Side-chain replacements in a minibinder against a barstar domain

A tryptophan with an aspartate beside it marks the binding site on this target, a barstar (barnase inhibitor) domain-containing protein. The site spans acid-rich helices and a strand near the end of the chain. Every structure and binding change described here comes from computation, and none has been measured.

Target sequence: MTQDPAGRTVVTIDLDGVTDKAGLMDRCARALDLPEWFGRNWDALAEVLSDHSLWPEHAEERGLLIVVRGWGEYARARPEEWEVAEEVFAEATDRAAGLFVSLG

Starting binder, 89 residues: PSLEELKAALRERIARALEEEGYGISLARIAEVAEAVMARQFPDLERIYEVNIVPGPKGLVQIYLLNKRTGRLEFVYAYRAERKRLRRN

The two are predicted to dock like this:
């Protein structure tokens, strides 16, 4: 069953020019204003994405839509690593009520 | 045809195209296939929408149309891909 994401708080993670894990973690941290203690690994990313206390103001009430843009270059350059990122986004969505991650 | 008729036709054409590709393809390839169907066969929808992929657990793949003006997502199609082992740190 799908949910209508209208009215959600929207965050865009722009991956244009990014084709590796370090770059992806940096863009996620900047877009979501993640704290300095963010561990910048895949398991840490899944945890912070699904932690309502780290979401933007009002996103817990309204829901959070994360739009990941410019990911095609990464997927072509490092397809196996990109699949890990996909799984992390899927896991976070499954763990957190109100989270959508859209790969645009 | 009405907007709703166009969306229904888009859904059917995306489903057919993905069946021809096989269900073990990458999300990048799924996005390419769905975008190509829309661009080639449904240019009126392409002016309004862009294709977005929403991954889910256990191989769930969901395809949505993002309305570029409103930011709303509209469900198109979903299926469950074959299981894969993924490595994580």
């Amino acid at each position: 069953m799908t949910q209508d994401p209208a009215g959600r708080t929207v965050v865009t993670i722009d991956l244009d020019g990014v084709t590796d894990k370090a770059g992806l973690m940096d863009r996620c941290a900047r877009a979501l204003d993640l704290p300095e203690w963010f561990g910048r690994n895949w398991d840490a990313l899944a945890e912070v994405l699904s932690d309502h206390s780290l979401w933007p103001e009002h996103a817990e009430e309204r829901g959070l839509l994360i739009v990941v843009r410019g990911w095609g270059e990464y997927a072509r350059a490092r397809p196996e690593e990109w699949e890990v990122a996909e799984e992390v986004f899927a896991e976070a969505t499954d763990r957190a009520a109100g989270l959508f991650v859209s790969l645009g | 045809p009405s907007l709703e008729e166009l969306k229904a036709a888009l859904r059917e054409r995306i489903a057919r195209a993905l069946e021809e590709e096989g269900y073990g393809i990458s999300l990048a390839r799924i996005a390419e296939v769905a975008e190509a169907v829309m661009a080639r066969q449904f240019p009126d929808l392409e002016r309004i929408y862009e294709v977005n992929i929403v991954p889910g657990p256990k191989g769930l793949v969901q395809i949505y149309l993002l309305n570029k003006r409103t930011g709303r997502l509209e469900f198109v199609y979903a299926y469950r891909a074959e299981r894969k082992r993924l490595r994580r740190n």

Each variant is built on the running best, initially the starting binder, and compared with it. Residues belong to the binder unless assigned to the target.

If p.Asn52Ser/p.Asn89Thr were the only difference from the running best, would predicted binding remain the same? No, it would decrease. Asn52, on the first strand, hydrogen-bonds to target Ser102 and Gly104, and the terminal Asn89 to the backbone of target Trp42. The variant cannot be placed reliably, so contacts do not show which replacement is responsible.

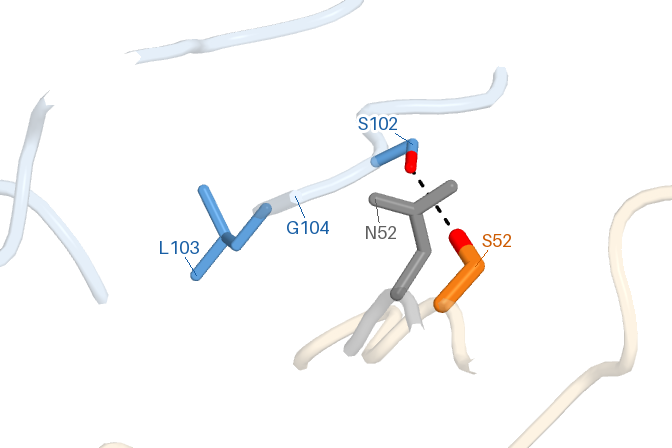
The p.Asn52Ser replacement, with the old side chain gray, the new one orange, and target Ser102, Leu103 and Gly104 blue. Only one of the repeated predictions is pictured each time, with dashes for its possible hydrogen bonds; the text goes by what most predictions agree on, which may be fewer bonds.

Should p.Val54Tyr/p.Asn89Glu be avoided? Yes, predicted binding drops sharply. Val54 rests against target Ser102, and the variant has no dependable pose. Tyrosine may crowd the paired strands, or glutamate may be repelled near target Asp43.

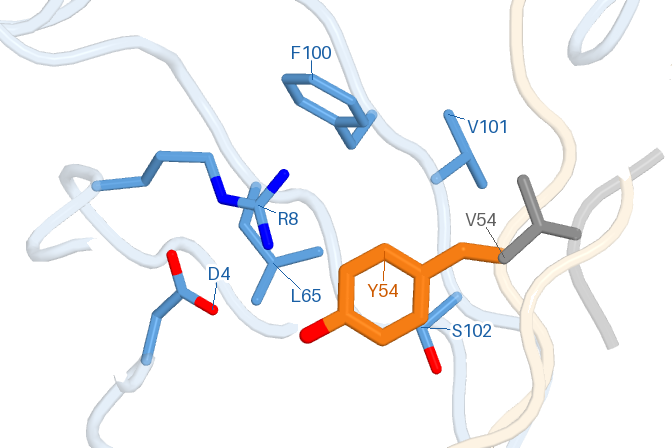
The p.Val54Tyr replacement near target Leu65, Phe100 and Ser102.

What verdict describes the predicted binding consequence of p.Tyr64Asn? Decline, and a large one. Tyr64, on the second strand, lies against target Phe100; with asparagine, the binder's placement becomes uncertain. The aromatic ring probably supports either that contact or the binder's own fold.

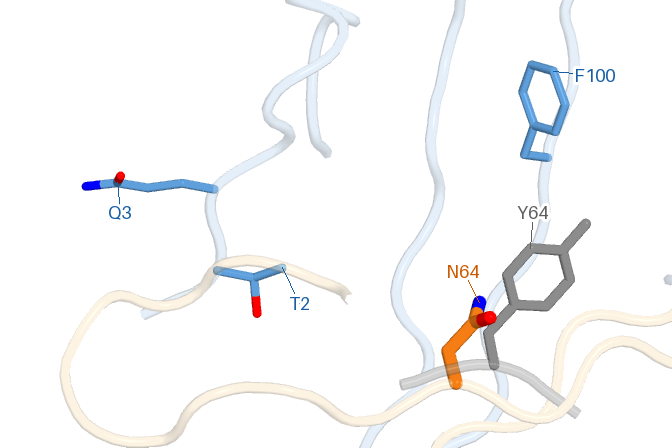
The p.Tyr64Asn replacement with target Thr2, Gln3 and Phe100.

Up, down or flat: how does p.Glu50Leu/p.Tyr64Glu affect modelled binding? Far down. It removes both the charge that pairs Glu50 with target Arg69 and the ring that meets target Phe100, and no trustworthy pose emerges. Judging by the previous variant, losing the ring could be enough.

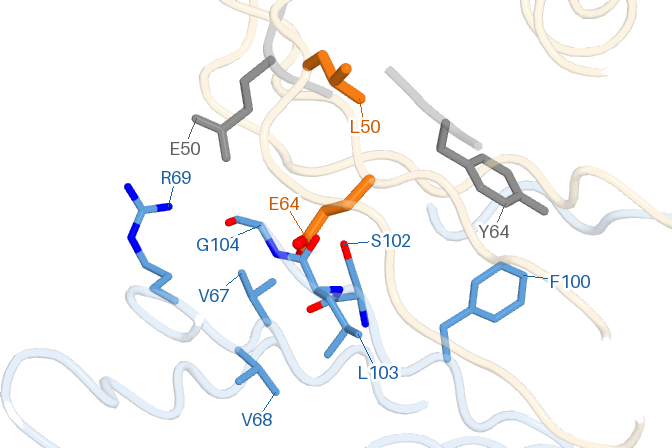
The p.Glu50Leu/p.Tyr64Glu variant laid onto the earlier design's pose, near target Arg69, Phe100 and Ser102.

Does p.Leu73Arg/p.Lys84Phe cost anything in predicted binding? No, it gains a great deal and becomes the running best. On the third strand, Leu73's packing against target Leu65 and Phe100 gives way to an arginine hydrogen bond with target Ser102, despite the like charge of target Arg8 nearby. Position 84 only grazes the target before and after. Elsewhere, Leu27 and Ala28 gain backbone hydrogen bonds to target Glu86, while Tyr64 leaves target Phe100. Arginine's long polar reach seems the likelier cause, but it is not tested alone.

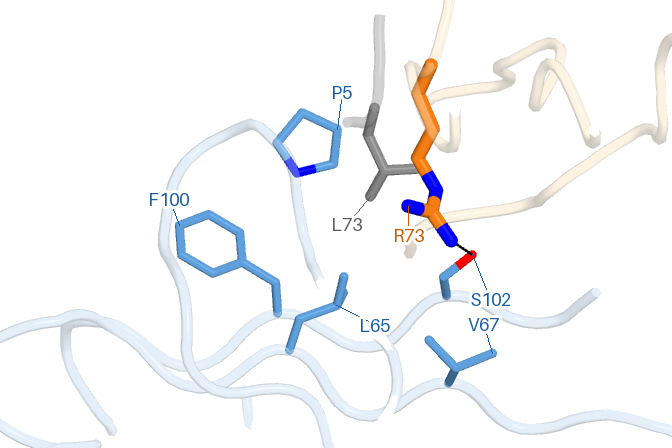
The p.Leu73Arg replacement near target Leu65, Phe100 and Ser102.

Assume p.Asn52His/p.Phe84Lys were introduced. Is binding predicted to drop? No, it is predicted to rise, and this variant becomes the running best. His52 keeps the hydrogen bond to target Ser102 and adds packing against target Gly104, while the restored Lys84 forms a salt bridge with target Glu83. Either the ring or the complementary charge may outweigh the loss of the backbone bonds to target Glu86.

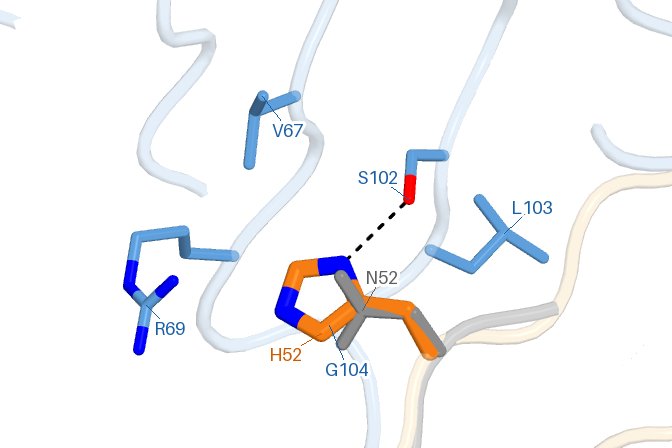
The p.Asn52His replacement beside target Ser102, Leu103 and Gly104.

If p.Pro55Ile were the only change, would computed binding remain the same? No, it would increase, so Ile55 is carried forward. Like proline, isoleucine touches target Ala90 and Leu103, but it also packs against target Val101 and bonds to it backbone to backbone. Proline has no amide hydrogen to donate, so better strand pairing and hydrophobic fit plausibly explain the gain. It comes despite lost contacts, including Glu50's salt bridge and His52's bond to target Ser102.

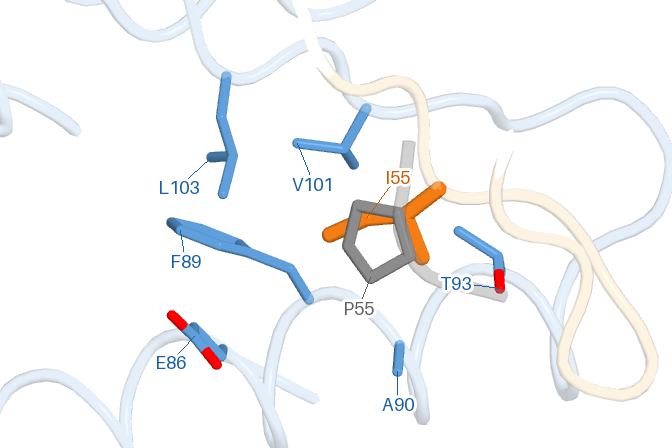
The p.Pro55Ile replacement among target Ala90, Val101 and Leu103.

Should p.Ser26Ala/p.Arg85Met be avoided? Not necessarily; it is predicted to be neutral, and the running best stands. Alanine leans on target Glu83 as serine does, while Met85 loses the backbone hydrogen bond to target Glu87. Neither the hydroxyl nor the charge appears essential.

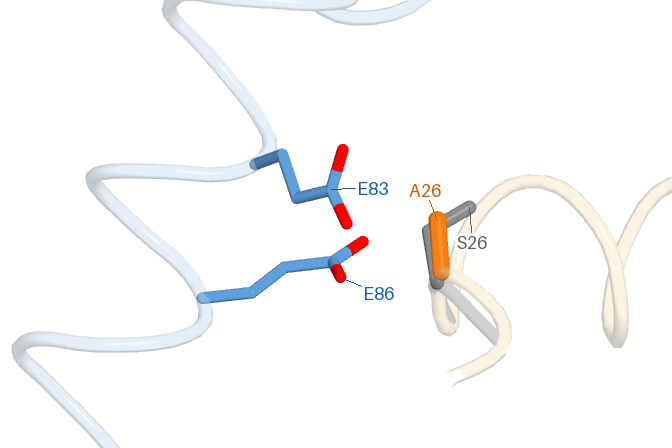
The p.Ser26Ala replacement with target Glu83 and Glu86.

What is the expected binding consequence of p.Ala28Ser? None. Either small residue on the second helix sits against target Trp71 and makes a backbone hydrogen bond to target Glu86, so the hydroxyl seems to add nothing.

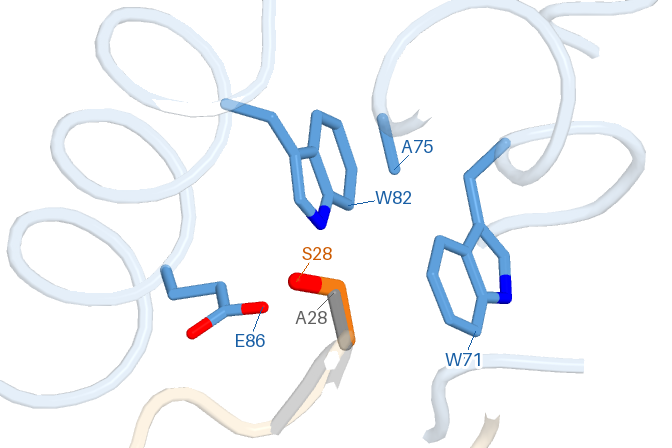
The p.Ala28Ser replacement near target Trp71 and Glu86.

Does p.Pro57Ser/p.Leu60Phe send predicted binding up, down or leave it flat? Steeply down. Pro57 lies against target Phe100, whereas serine merely brushes target Thr93 and Asp94. Leu60 hardly reaches target Phe100, and phenylalanine finds no lasting partner. Losing proline's packing and rigidity may be the cause, though Phe60 could also disturb the binder.

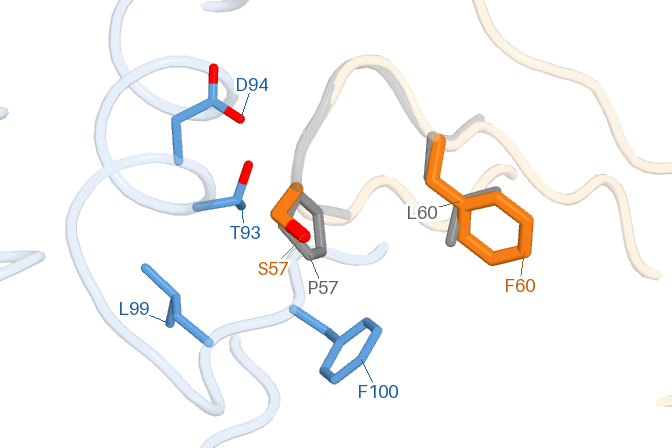
The p.Pro57Ser/p.Leu60Phe replacements near target Thr93, Asp94 and Phe100.

Does p.Leu27Ala/p.Ile55Glu cost anything in modelled binding? Yes, much is lost. Leu27 contacts target Glu86 and Leu103, and Ile55 fills the nonpolar patch of target Ala90, Val101 and Leu103. The variant has no reliable pose, but burying a carboxylate in that patch would likely be costly.

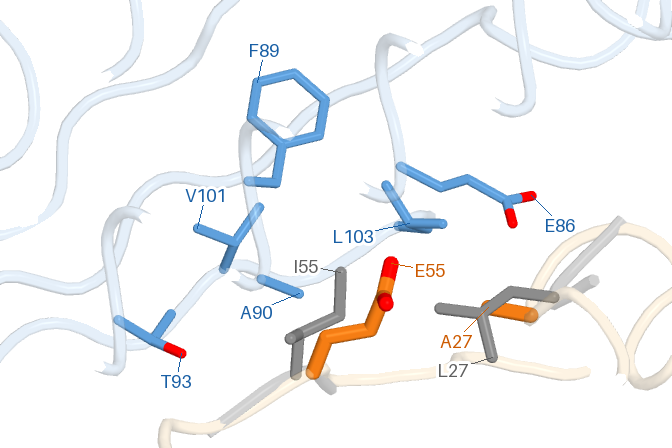
The p.Leu27Ala/p.Ile55Glu variant laid onto the earlier design's pose, near target Glu86, Ala90, Val101 and Leu103.

Suppose p.Ala31Tyr/p.Lys58Gln were introduced. Is binding predicted to drop? No, it should stay about level. Tyr31 meets target Trp71 as alanine does, although Ala28 loses that contact. Position 58 bonds to target Asp94 through its backbone in both designs, which may be why its charge is dispensable.

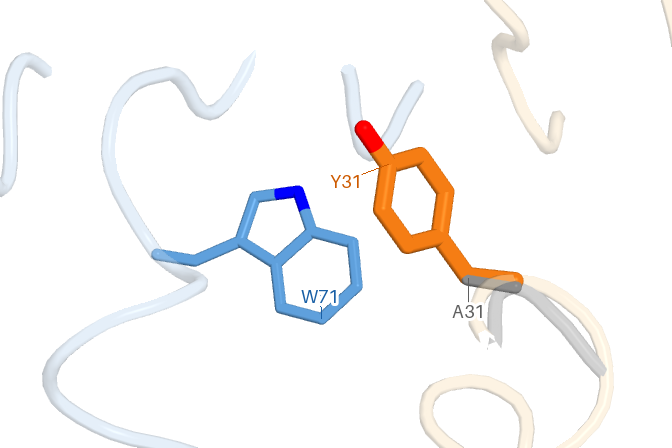
The p.Ala31Tyr replacement beside target Trp71.

If p.Leu27Ala/p.Ile53Val were the only difference, would predicted binding remain the same? Yes, roughly. Ala27 gives up leucine's packing but retains the backbone bond to target Glu86, and Val53 preserves the strand pairing with target Leu103. This points to Glu55 as the main problem in the earlier variant containing Ala27.

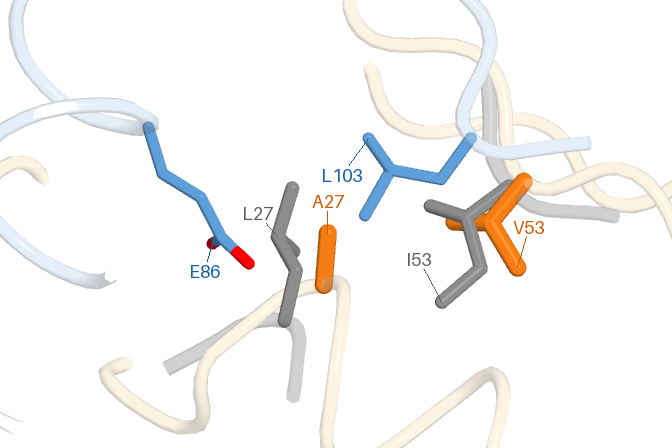
The p.Leu27Ala/p.Ile53Val replacements with target Glu86 and Leu103.

Should p.Lys58Ile/p.Asn89Asp be avoided? Not necessarily; the computed effect is neutral. Ile58 keeps the backbone bond to target Asp94. Asp89 trades asparagine's contacts with target Asn41 and Asp43 for a backbone hydrogen bond to target Lys21, suggesting that the chain end can resettle.

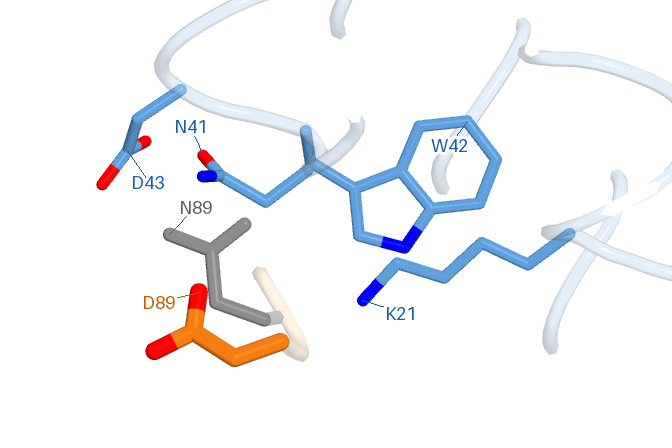
The p.Asn89Asp replacement near target Lys21, Asn41, Trp42 and Asp43.

What verdict sums up the predicted effect of p.Ile53Leu/p.Arg88Glu on binding? None. Leu53 still pairs with the backbone of target Leu103. Arg88 lies across target Trp42, Val84 and Val88 and forms salt bridges with target Asp43 and Glu91, all of which glutamate forfeits. Its neighbors seem to compensate: Arg85 and Arg87 now pair with target Asp43, and Arg87 covers target Trp42.

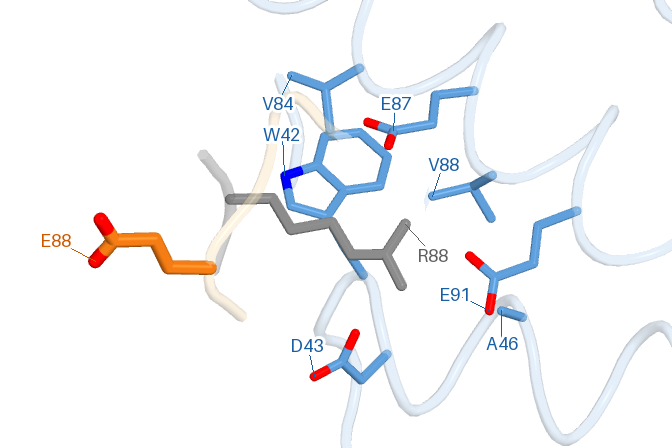
The p.Arg88Glu replacement near target Trp42, Asp43 and Glu91.

Up, down or flat: where does p.Leu86Tyr take expected binding? Flat. Leu86 nestles among target Glu83, Val84 and Glu87, whereas tyrosine touches only the last and loses the backbone bond to it. The contacts do not explain why this is tolerated.

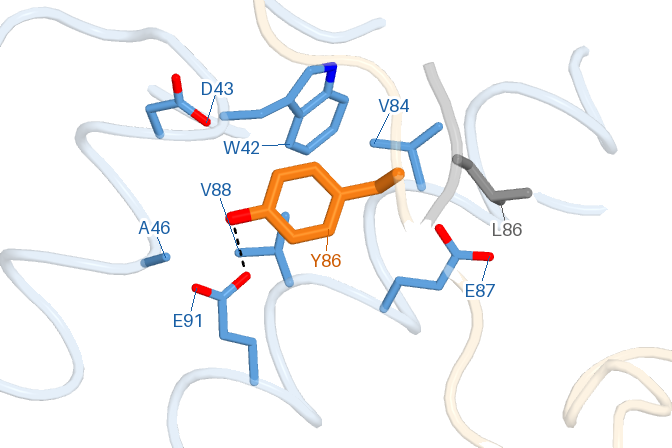
The p.Leu86Tyr replacement near target Trp42, Val84 and Glu87.

Does p.Leu27Val/p.Gly56Asp carry a predicted cost in binding? Yes, a heavy one. Val27 keeps leucine's contacts, and Asp56 retains glycine's backbone bond to target Thr93 while reaching target Phe100. Along the strand, however, Val54 and Ile55 lose their packing against target Phe100 and Val101, respectively, and His52 loses its bond to target Gly104. Since position 27 can accept alanine, the likelier explanation is that a side chain at 56 unsettles the strand.

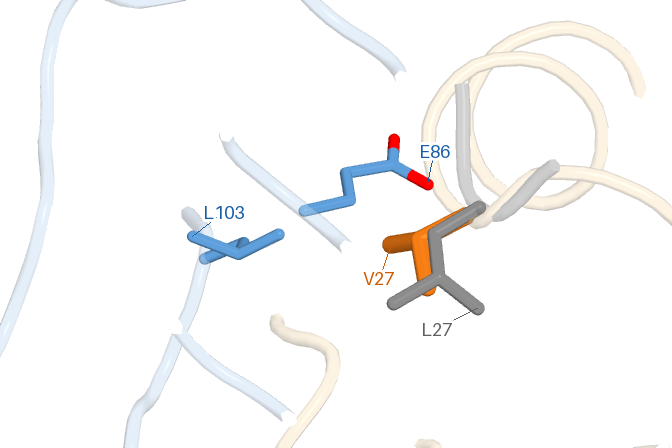
The p.Leu27Val replacement with target Glu86 and Leu103.

Assume p.His52Glu/p.Tyr64Phe were introduced. Is binding predicted to drop? No, it is predicted to hold steady. Glu52 exchanges histidine's hydrogen bond and packing at target Gly104 for similar contacts at target Ser102. Neither ring at 64 touches the target consistently, so any role for an aromatic residue here may now lie within the binder.

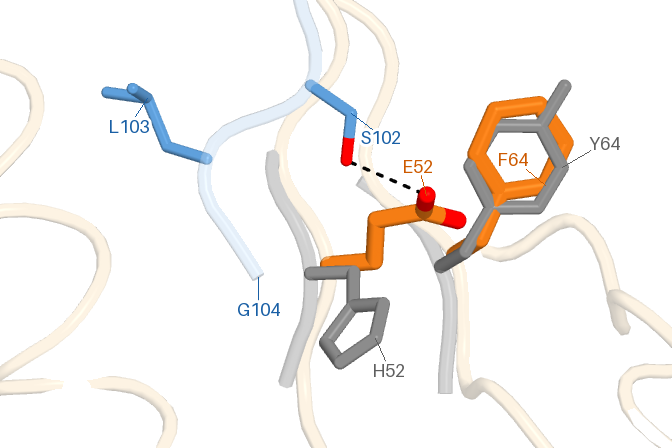
The p.His52Glu/p.Tyr64Phe replacements with target Ser102, Leu103 and Gly104.

If p.Arg87Met were the only difference from the running best, would modelled binding remain the same? Yes, about the same. Both side chains only skim target Val84, so there is apparently little to gain or lose.

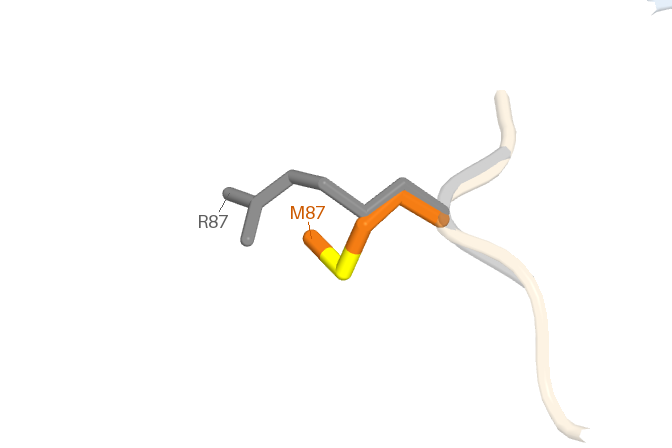
The p.Arg87Met replacement, with no target residue close enough to be drawn.

The best design overall is p.Asn52His/p.Pro55Ile/p.Leu73Arg, with position 84 back at its original lysine. It is predicted to bind far better than the start, through a confidently modelled interface.

Its sequence: PSLEELKAALRERIARALEEEGYGISLARIAEVAEAVMARQFPDLERIYEVHIVIGPKGLVQIYLLNKRTGRREFVYAYRAERKRLRRN

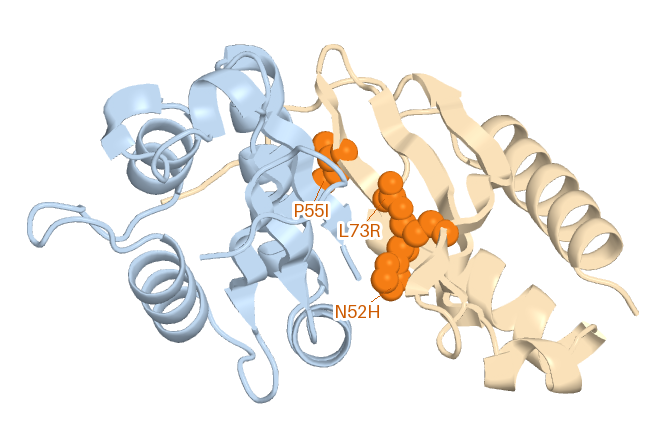
The whole final complex, with the target pale blue, the binder pale orange and the side chains that differ from the start as orange spheres.

The predictions favor a binder strand that pairs with target Val101 and Leu103. That calls for a hydrophobic residue with a free backbone amide at 55, such as isoleucine, an aliphatic residue at 53, and a hydrogen-bonding side chain such as histidine or glutamate at 52. They also favor an aromatic ring at 64 and, on the evidence of paired replacements, arginine at 73 and the retention of Val54, Gly56 and Pro57. Positions 27, 28 and 31 meet target Glu86 and Trp71 with some freedom of side chain, and the basic tail complements the target's acidic helices while tolerating the loss of individual charges. The predictions argue against asparagine at 64 and, less directly, against acids at 55, 56 or 64 and a bulky ring at 54.